# Reshaping a minibinder for a Bacteroides DUF4248 protein

The target is a DUF4248 domain-containing protein from an uncultured Bacteroides species, possibly just one domain of it.

Target sequence: MIQEKETKKYPYMGCYLFTKVAAMYFSTYTRADVCKRCFIEKIEEDKELYEKLKATEFTVTNKYVTPKQMSLIIEYWGIPYGI

Starting binder, 94 residues: SKLNERMDQLADLSQEYIKLNEAIKKHPDHPYAKEGRELLKKARKQIRKIFSIMHEAAKREEITEKEEERIEKYYKIAKRLIEKVKKVLKKILQ

The site combines target helices, bearing Lys20, Met24, Pro67 and Ser71, with loops around Tyr12 and Ile79 to Ile83. The binder meets it mainly through the first two of its three helices. All structures and binding effects here come from calculation, not experiment.

Each variant makes one or more swaps in the incumbent, the best binder so far, and is compared with it.

## 1. What do p.Met7Tyr and p.Thr64Ser do?

Prediction: Binding is weaker, and no reliable pose emerges. Met7, in helix 1, lies against target Tyr12 and Gly14 to Tyr16, while Thr64, in a loop, touches target Thr7. A rigid ring may fit poorly where flexible methionine sits, but neither swap is isolated.

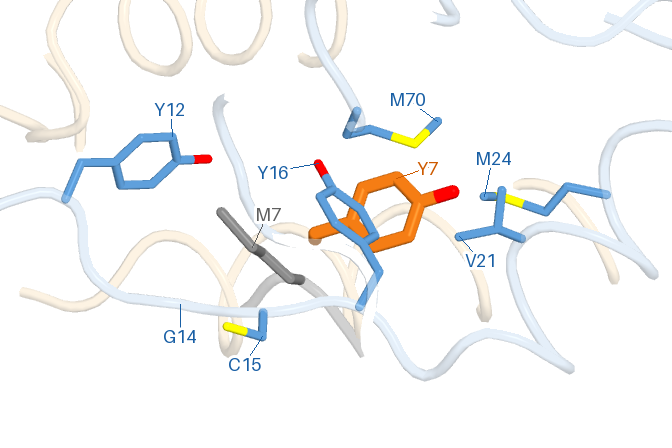
p.Met7Tyr overlaid on the earlier pose near target Tyr12 and Tyr16, with the old side chain gray, the new orange and target residues blue. Throughout, dashed lines are the polar contacts of just the one model drawn; the text follows the consensus of the predictions, so the two can differ.

## 2. What follows from p.Leu3Ile, p.Arg48Gln and p.Phe51Gln?

Prediction: The variant underperforms in silico and cannot be placed confidently. In the incumbent, Leu3 touches target Tyr12. On helix 2, Arg48 hydrogen-bonds to the target's Ile83 backbone, and Phe51 covers its Ile79, Pro80 and Ile83. Polar glutamine plausibly suits that greasy patch poorly.

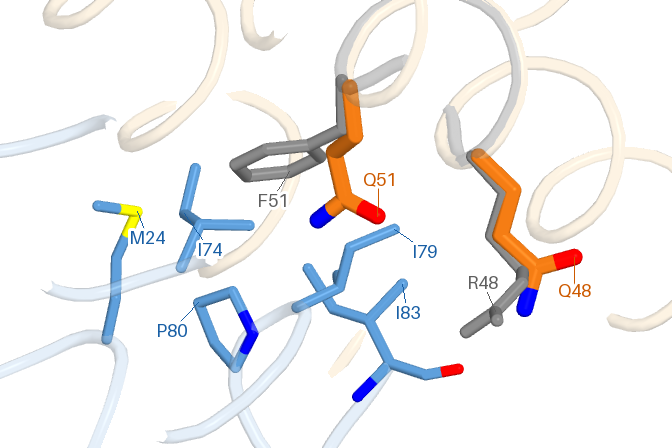
p.Phe51Gln and p.Arg48Gln overlaid on the earlier pose near target Ile79, Pro80 and Ile83.

## 3. How do p.Ala11Val, p.Ser14Ala and p.Lys79Glu fare?

Prediction: The calculation favors this variant, which becomes the incumbent. Val11 keeps alanine's contacts with target Lys20 and Met24 and adds Tyr16. Ala14 rests on that methionine, which serine only grazed. Position 79, in helix 3, has no lasting target contact either way. Better nonpolar packing along helix 1 is a likely explanation, though the credit cannot be divided.

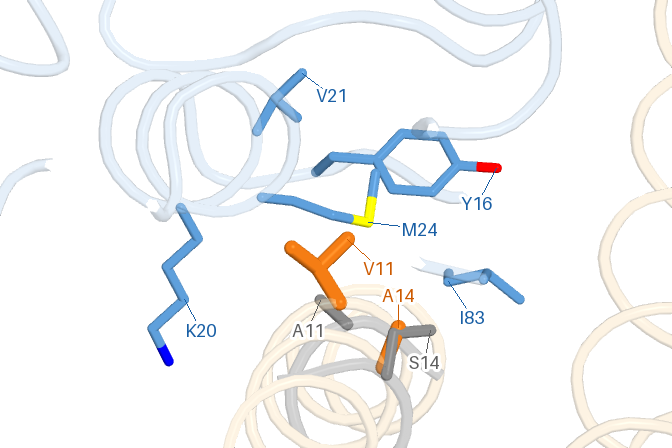
p.Ala11Val and p.Ser14Ala beside target Tyr16, Lys20 and Met24.

## 4. What does p.Asp8Leu change?

Prediction: The result is about even, so the incumbent stays. Asp8, in helix 1, only brushes target Tyr16, Leu17 and Lys20. In a shifted pose, leucine lies against target Gly14 and Tyr16, with a backbone hydrogen bond to the latter. Extra contact need not bring a predicted gain.

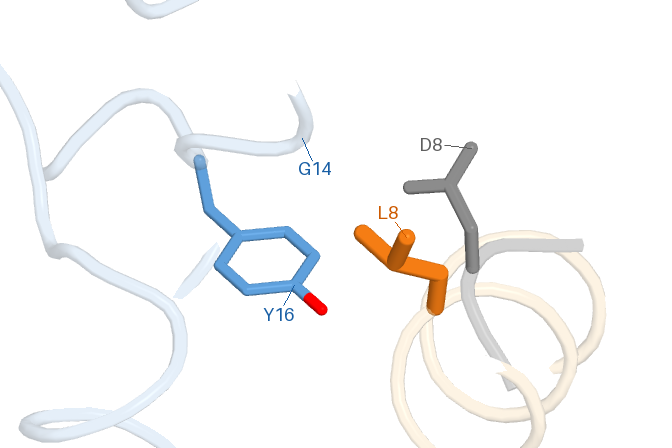
p.Asp8Leu near target Gly14 and Tyr16, with the old binder overlaid on the new pose.

## 5. What about p.Asp8Glu with p.Gln9Glu?

Prediction: A large gain makes this the incumbent. Glu8, one carbon longer than aspartate, forms a salt bridge with target Lys20, while position 9 stays off the interface. The pose shifts, bringing Leu3 and Met7 onto target Pro67 and Val11 onto target Leu17. This new seating may matter more than the bridge itself.

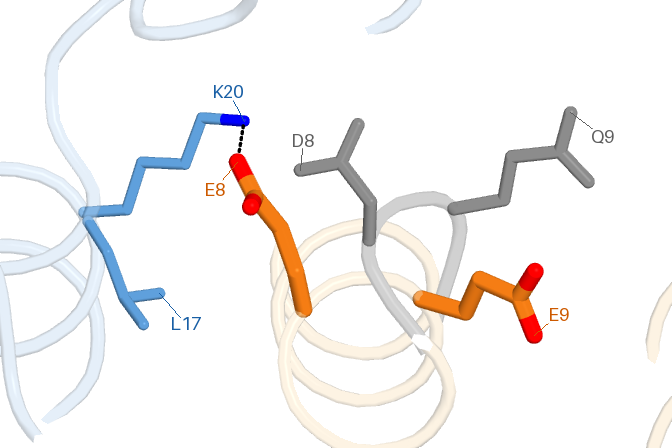
p.Asp8Glu and p.Gln9Glu near target Leu17 and Lys20, with the old binder overlaid on the new pose.

## 6. How does p.His55Ile compare?

Prediction: Binding is much weaker. His55, in helix 2, sits against target Ser71, Ile74 and Glu75 and hydrogen-bonds to the serine's backbone. Isoleucine touches only target Ile74 and Gly78. The binder moves, losing Leu3's contact with target Pro67 and the Glu8 salt bridge. Histidine's flat, polar ring seems to fit this partly polar surface better.

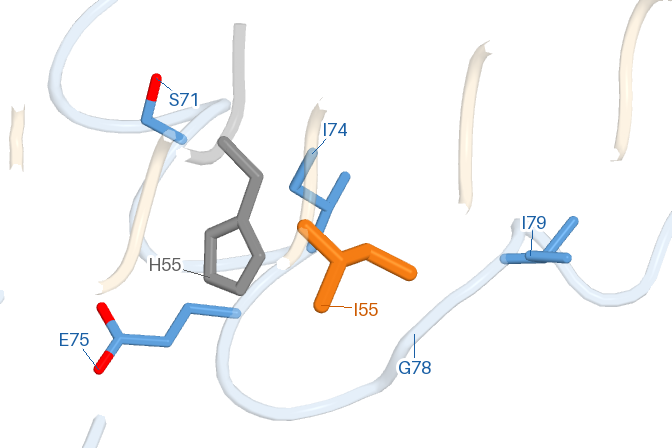
p.His55Ile beside target Ser71, Ile74, Glu75 and Gly78.

## 7. What is the effect of p.Ala58Gly?

Prediction: The variant outperforms the incumbent in silico and replaces it. Ala58, in helix 2, presses on target Pro67 and Ser71, which glycine merely skims. Glu8 exchanges its salt bridge for packing against target Leu17, and His55 loses its hydrogen bond. These contacts do not explain the predicted gain, but they suggest neither bond is essential.

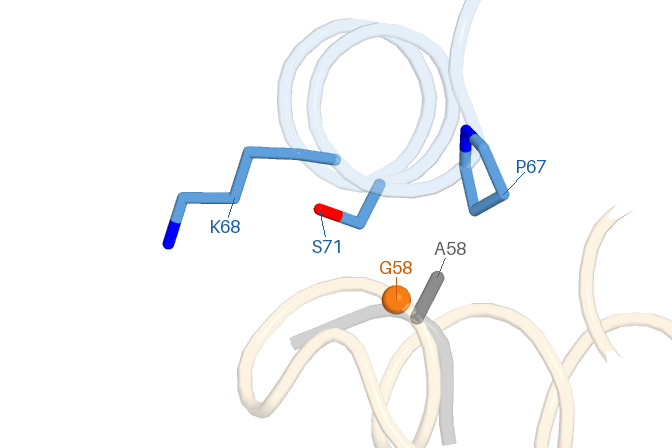
p.Ala58Gly facing target Pro67, Lys68 and Ser71.

## 8. How do p.Ala14Thr and p.Met54Gln perform?

Prediction: The pair is strongly disfavored by the calculation. Thr14 retains alanine's contact with target Met24. In helix 2, Met54 hardly reaches target Ser71, whereas Gln54 hydrogen-bonds to it and the Pro67 backbone, and touches target Tyr12, Tyr16 and Met70. However, the pose shifts and helix 1 gives up contacts with target Thr66 and Pro67, which may outweigh the new bonds.

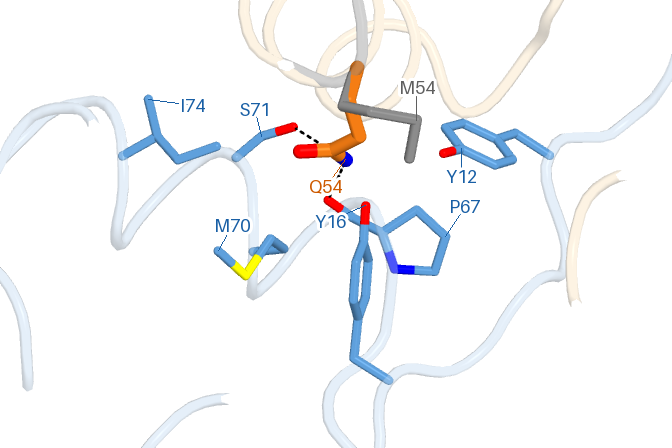
p.Met54Gln near target Pro67, Met70 and Ser71, with the old binder overlaid on the new pose.

## 9. What comes of p.His55Asn and p.Glu79Leu?

Prediction: The loss is large. Asn55 keeps histidine's contacts with target Ser71 and Ile74 but not Glu75, and Leu3 and Asn4 slip off target Pro67. Binder position 79 remains out of contact. Taken with the isoleucine result, this suggests that position 55 needs histidine's shape and not just polarity, though Leu79 could contribute.

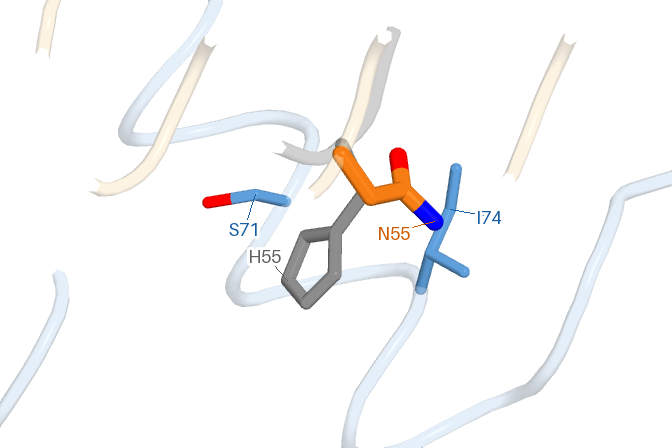
p.His55Asn near target Ser71 and Ile74, with the old binder overlaid on the new pose.

## 10. What do p.Arg48Met and p.Lys59Arg bring?

Prediction: The variant underperforms badly in silico. Met48 still touches target Ile79 but cannot make arginine's hydrogen bond to the Ile83 backbone. Arg59, in helix 2, keeps lysine's backbone hydrogen bond with target Lys68 and adds one with Ser71. Helix 1 again shifts on the target. The missing Arg48 bond is a plausible cause, untested alone.

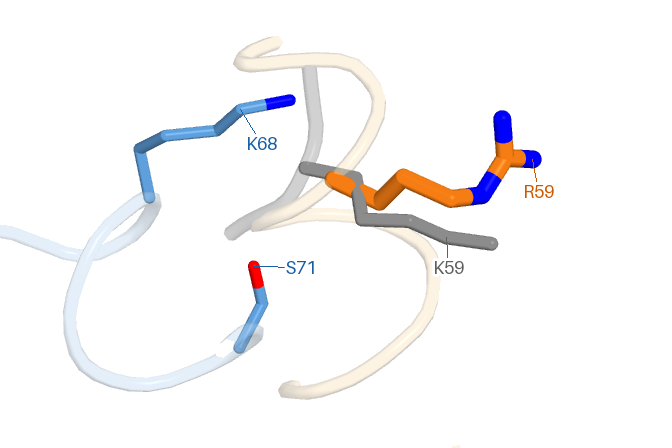
p.Lys59Arg near target Lys68 and Ser71, with the old binder overlaid on the new pose.

## 11. Where do p.Tyr17Ile and p.Glu61Arg lead?

Prediction: Binding is far weaker, with a different pose. Tyr17, in helix 1, reaches target Ile83, but the shorter isoleucine finds no stable partner. Glu61, in a loop, lies against target Lys68, while Arg61 only grazes target Met13. Lost packing, repulsion between positive charges, or both could be responsible.

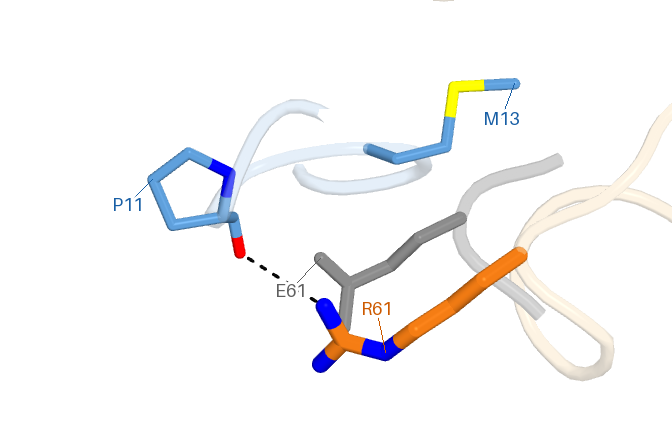
p.Glu61Arg near target Pro11 and Met13, with the old binder overlaid on the new pose.

## 12. What happens with p.Gln15Leu and p.Gly58Phe?

Prediction: Little changes overall, and the incumbent remains. Leu15, in helix 1, keeps target Ala23 and Met24 and trades Tyr12 for Tyr10, but loses glutamine's hydrogen bond to the target's Lys20 backbone. Phe58 spreads across target Pro67, Met70, Ser71 and Ile74, far beyond glycine's reach. Position 58 can apparently hold a ring, and the two effects may offset each other.

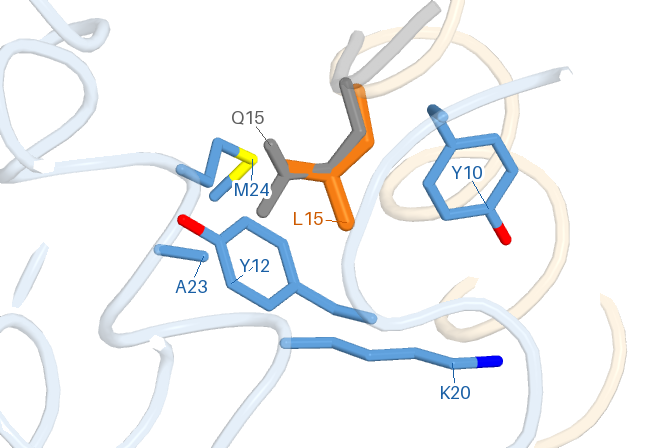
p.Gln15Leu beside target Tyr10, Lys20, Ala23 and Met24.

## 13. How are p.Phe51Trp and p.Glu79Tyr received?

Prediction: The calculation heavily disfavors them and finds no dependable pose. Phe51 nestles among target Met24, Ile79, Pro80 and Ile83, whereas the binder's Glu79 has no regular partner. Tryptophan may be too bulky for this patch, although the accompanying swap leaves that unproven.

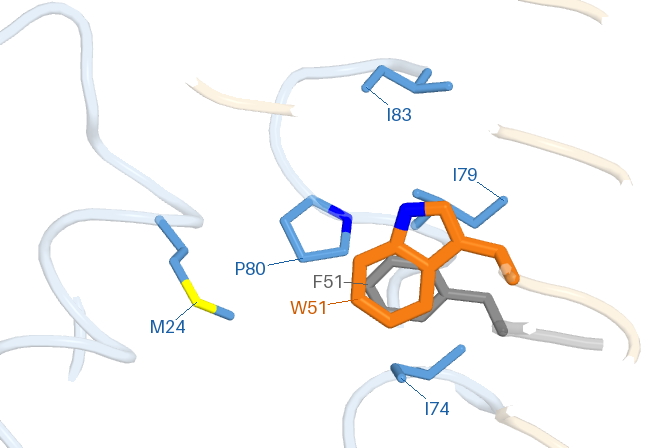
p.Phe51Trp beside target Met24, Ile79, Pro80 and Ile83.

## 14. What does p.Arg44Trp do?

Prediction: This single swap causes a large loss. Arg44, in helix 2, touches target Ile83 and hydrogen-bonds to its backbone. Tryptophan adds contacts with target Ile79, Pro80 and Tyr81 but drops that bond, and helix 1 contacts with target Thr66 and Pro67 disappear. Arginine probably helps fix the binder's orientation.

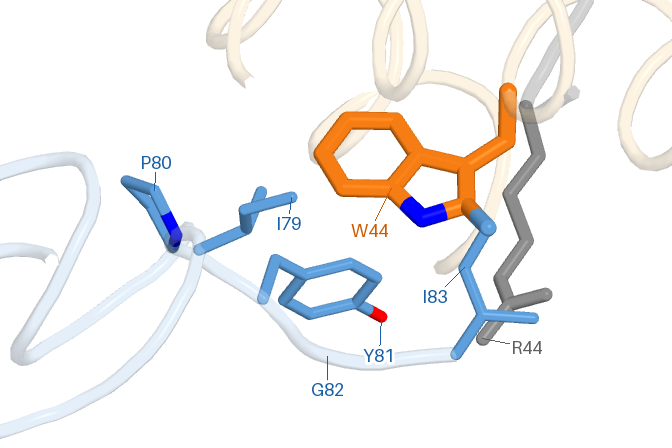
p.Arg44Trp near target Ile79 to Ile83, with the old binder overlaid on the new pose.

## 15. How does p.Met7Tyr fare with p.Ala14Ser?

Prediction: Binding is considerably weaker. Met7 now occupies target Thr66, Pro67 and Met70, but tyrosine lands on target Gly14 to Tyr16 as the pose shifts. Ser14 touches target Ile83 in place of Met24. Both Tyr7 variants underperform in silico, hinting at a preference for methionine, though each carries a second swap.

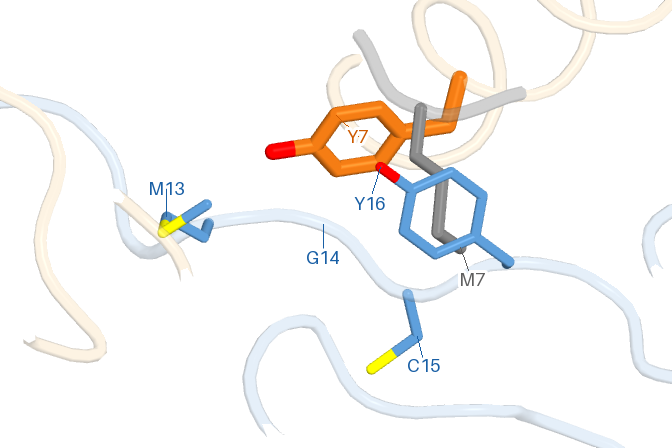
p.Met7Tyr near target Gly14, Cys15 and Tyr16, with the old binder overlaid on the new pose.

## 16. What results from p.Glu8Asn and p.Glu16Pro?

Prediction: A steep loss accompanies a different pose. Asn8 keeps glutamate's contact with target Leu17, touches Lys20, and hydrogen-bonds to the target's Cys15 and Leu17 backbone. Binder position 16 makes no lasting contact before or after, but proline lacks a backbone NH and may disrupt helix 1.

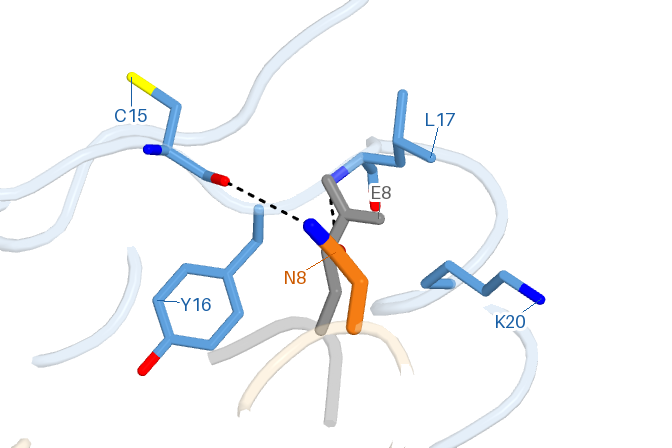
p.Glu8Asn near target Cys15, Leu17 and Lys20, with the old binder overlaid on the new pose.

## 17. What does p.Glu79Asp change?

Prediction: The calculation sees essentially no difference, so the incumbent stands. Neither acid maintains a target contact from helix 3, and the charge is preserved, which fits a neutral result.

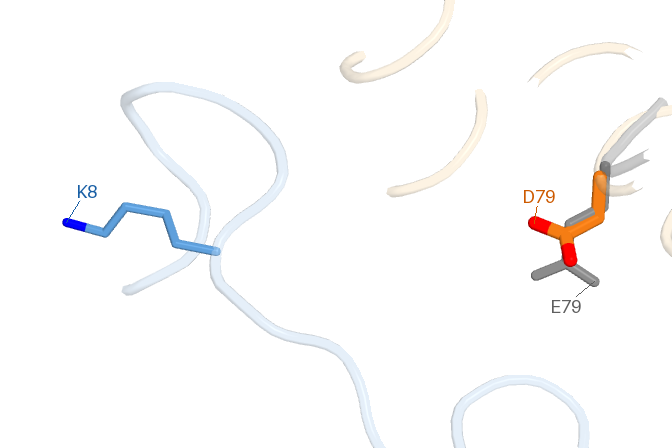
p.Glu79Asp with target Lys8.

## The resulting binder

The best design is variant 7, which carries p.Asp8Glu, p.Gln9Glu, p.Ala11Val, p.Ser14Ala, p.Ala58Gly and p.Lys79Glu. Its modelled interface is confident, and its predicted binding is far stronger than the starting binder's.

Final sequence: SKLNERMEELVDLAQEYIKLNEAIKKHPDHPYAKEGRELLKKARKQIRKIFSIMHEAGKREEITEKEEERIEKYYKIAERLIEKVKKVLKKILQ

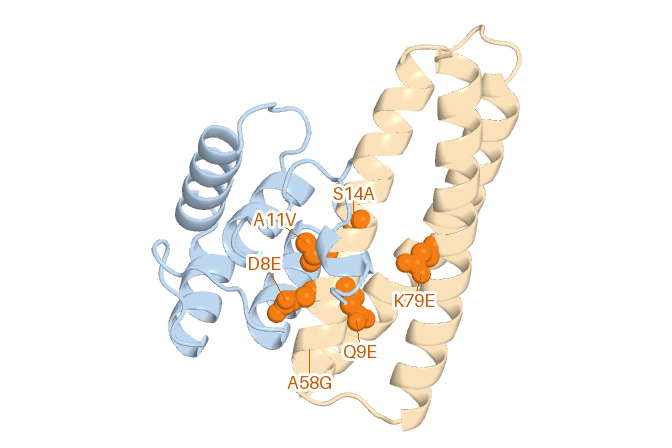
The whole final complex, target pale blue and binder pale orange, with side chains that differ from the start as orange spheres.

## What this target wants

On helix 1, the predictions favor Leu3, Asn4 and flexible Met7 against target Pro67, and compact nonpolar Val11 and Ala14 against target Met24. They also favor Glu8, introduced with Glu9, near target Leu17 and Lys20, with no requirement that its salt bridge persist.

On helix 2, they favor Phe51 on the target's hydrophobic Met24, Ile79, Pro80 and Ile83 patch, with Arg44 and Arg48 donating hydrogen bonds to the Ile83 backbone and Tyr17 approaching from helix 1. Histidine at 55 suits target Ser71, Ile74 and Glu75. Glycine is preferred to alanine at 58, although phenylalanine is tolerated alongside Leu15.

The clearest swaps to avoid, each disfavored alone, introduce tryptophan at 44 or isoleucine at 55. Combined swaps also caution against tyrosine at 7, proline within helix 1, and replacing Arg48 or Phe51. Above all, the predictions favor preserving helix 1's seat on target Pro67: several variants add local contacts, lose that seat and underperform in silico.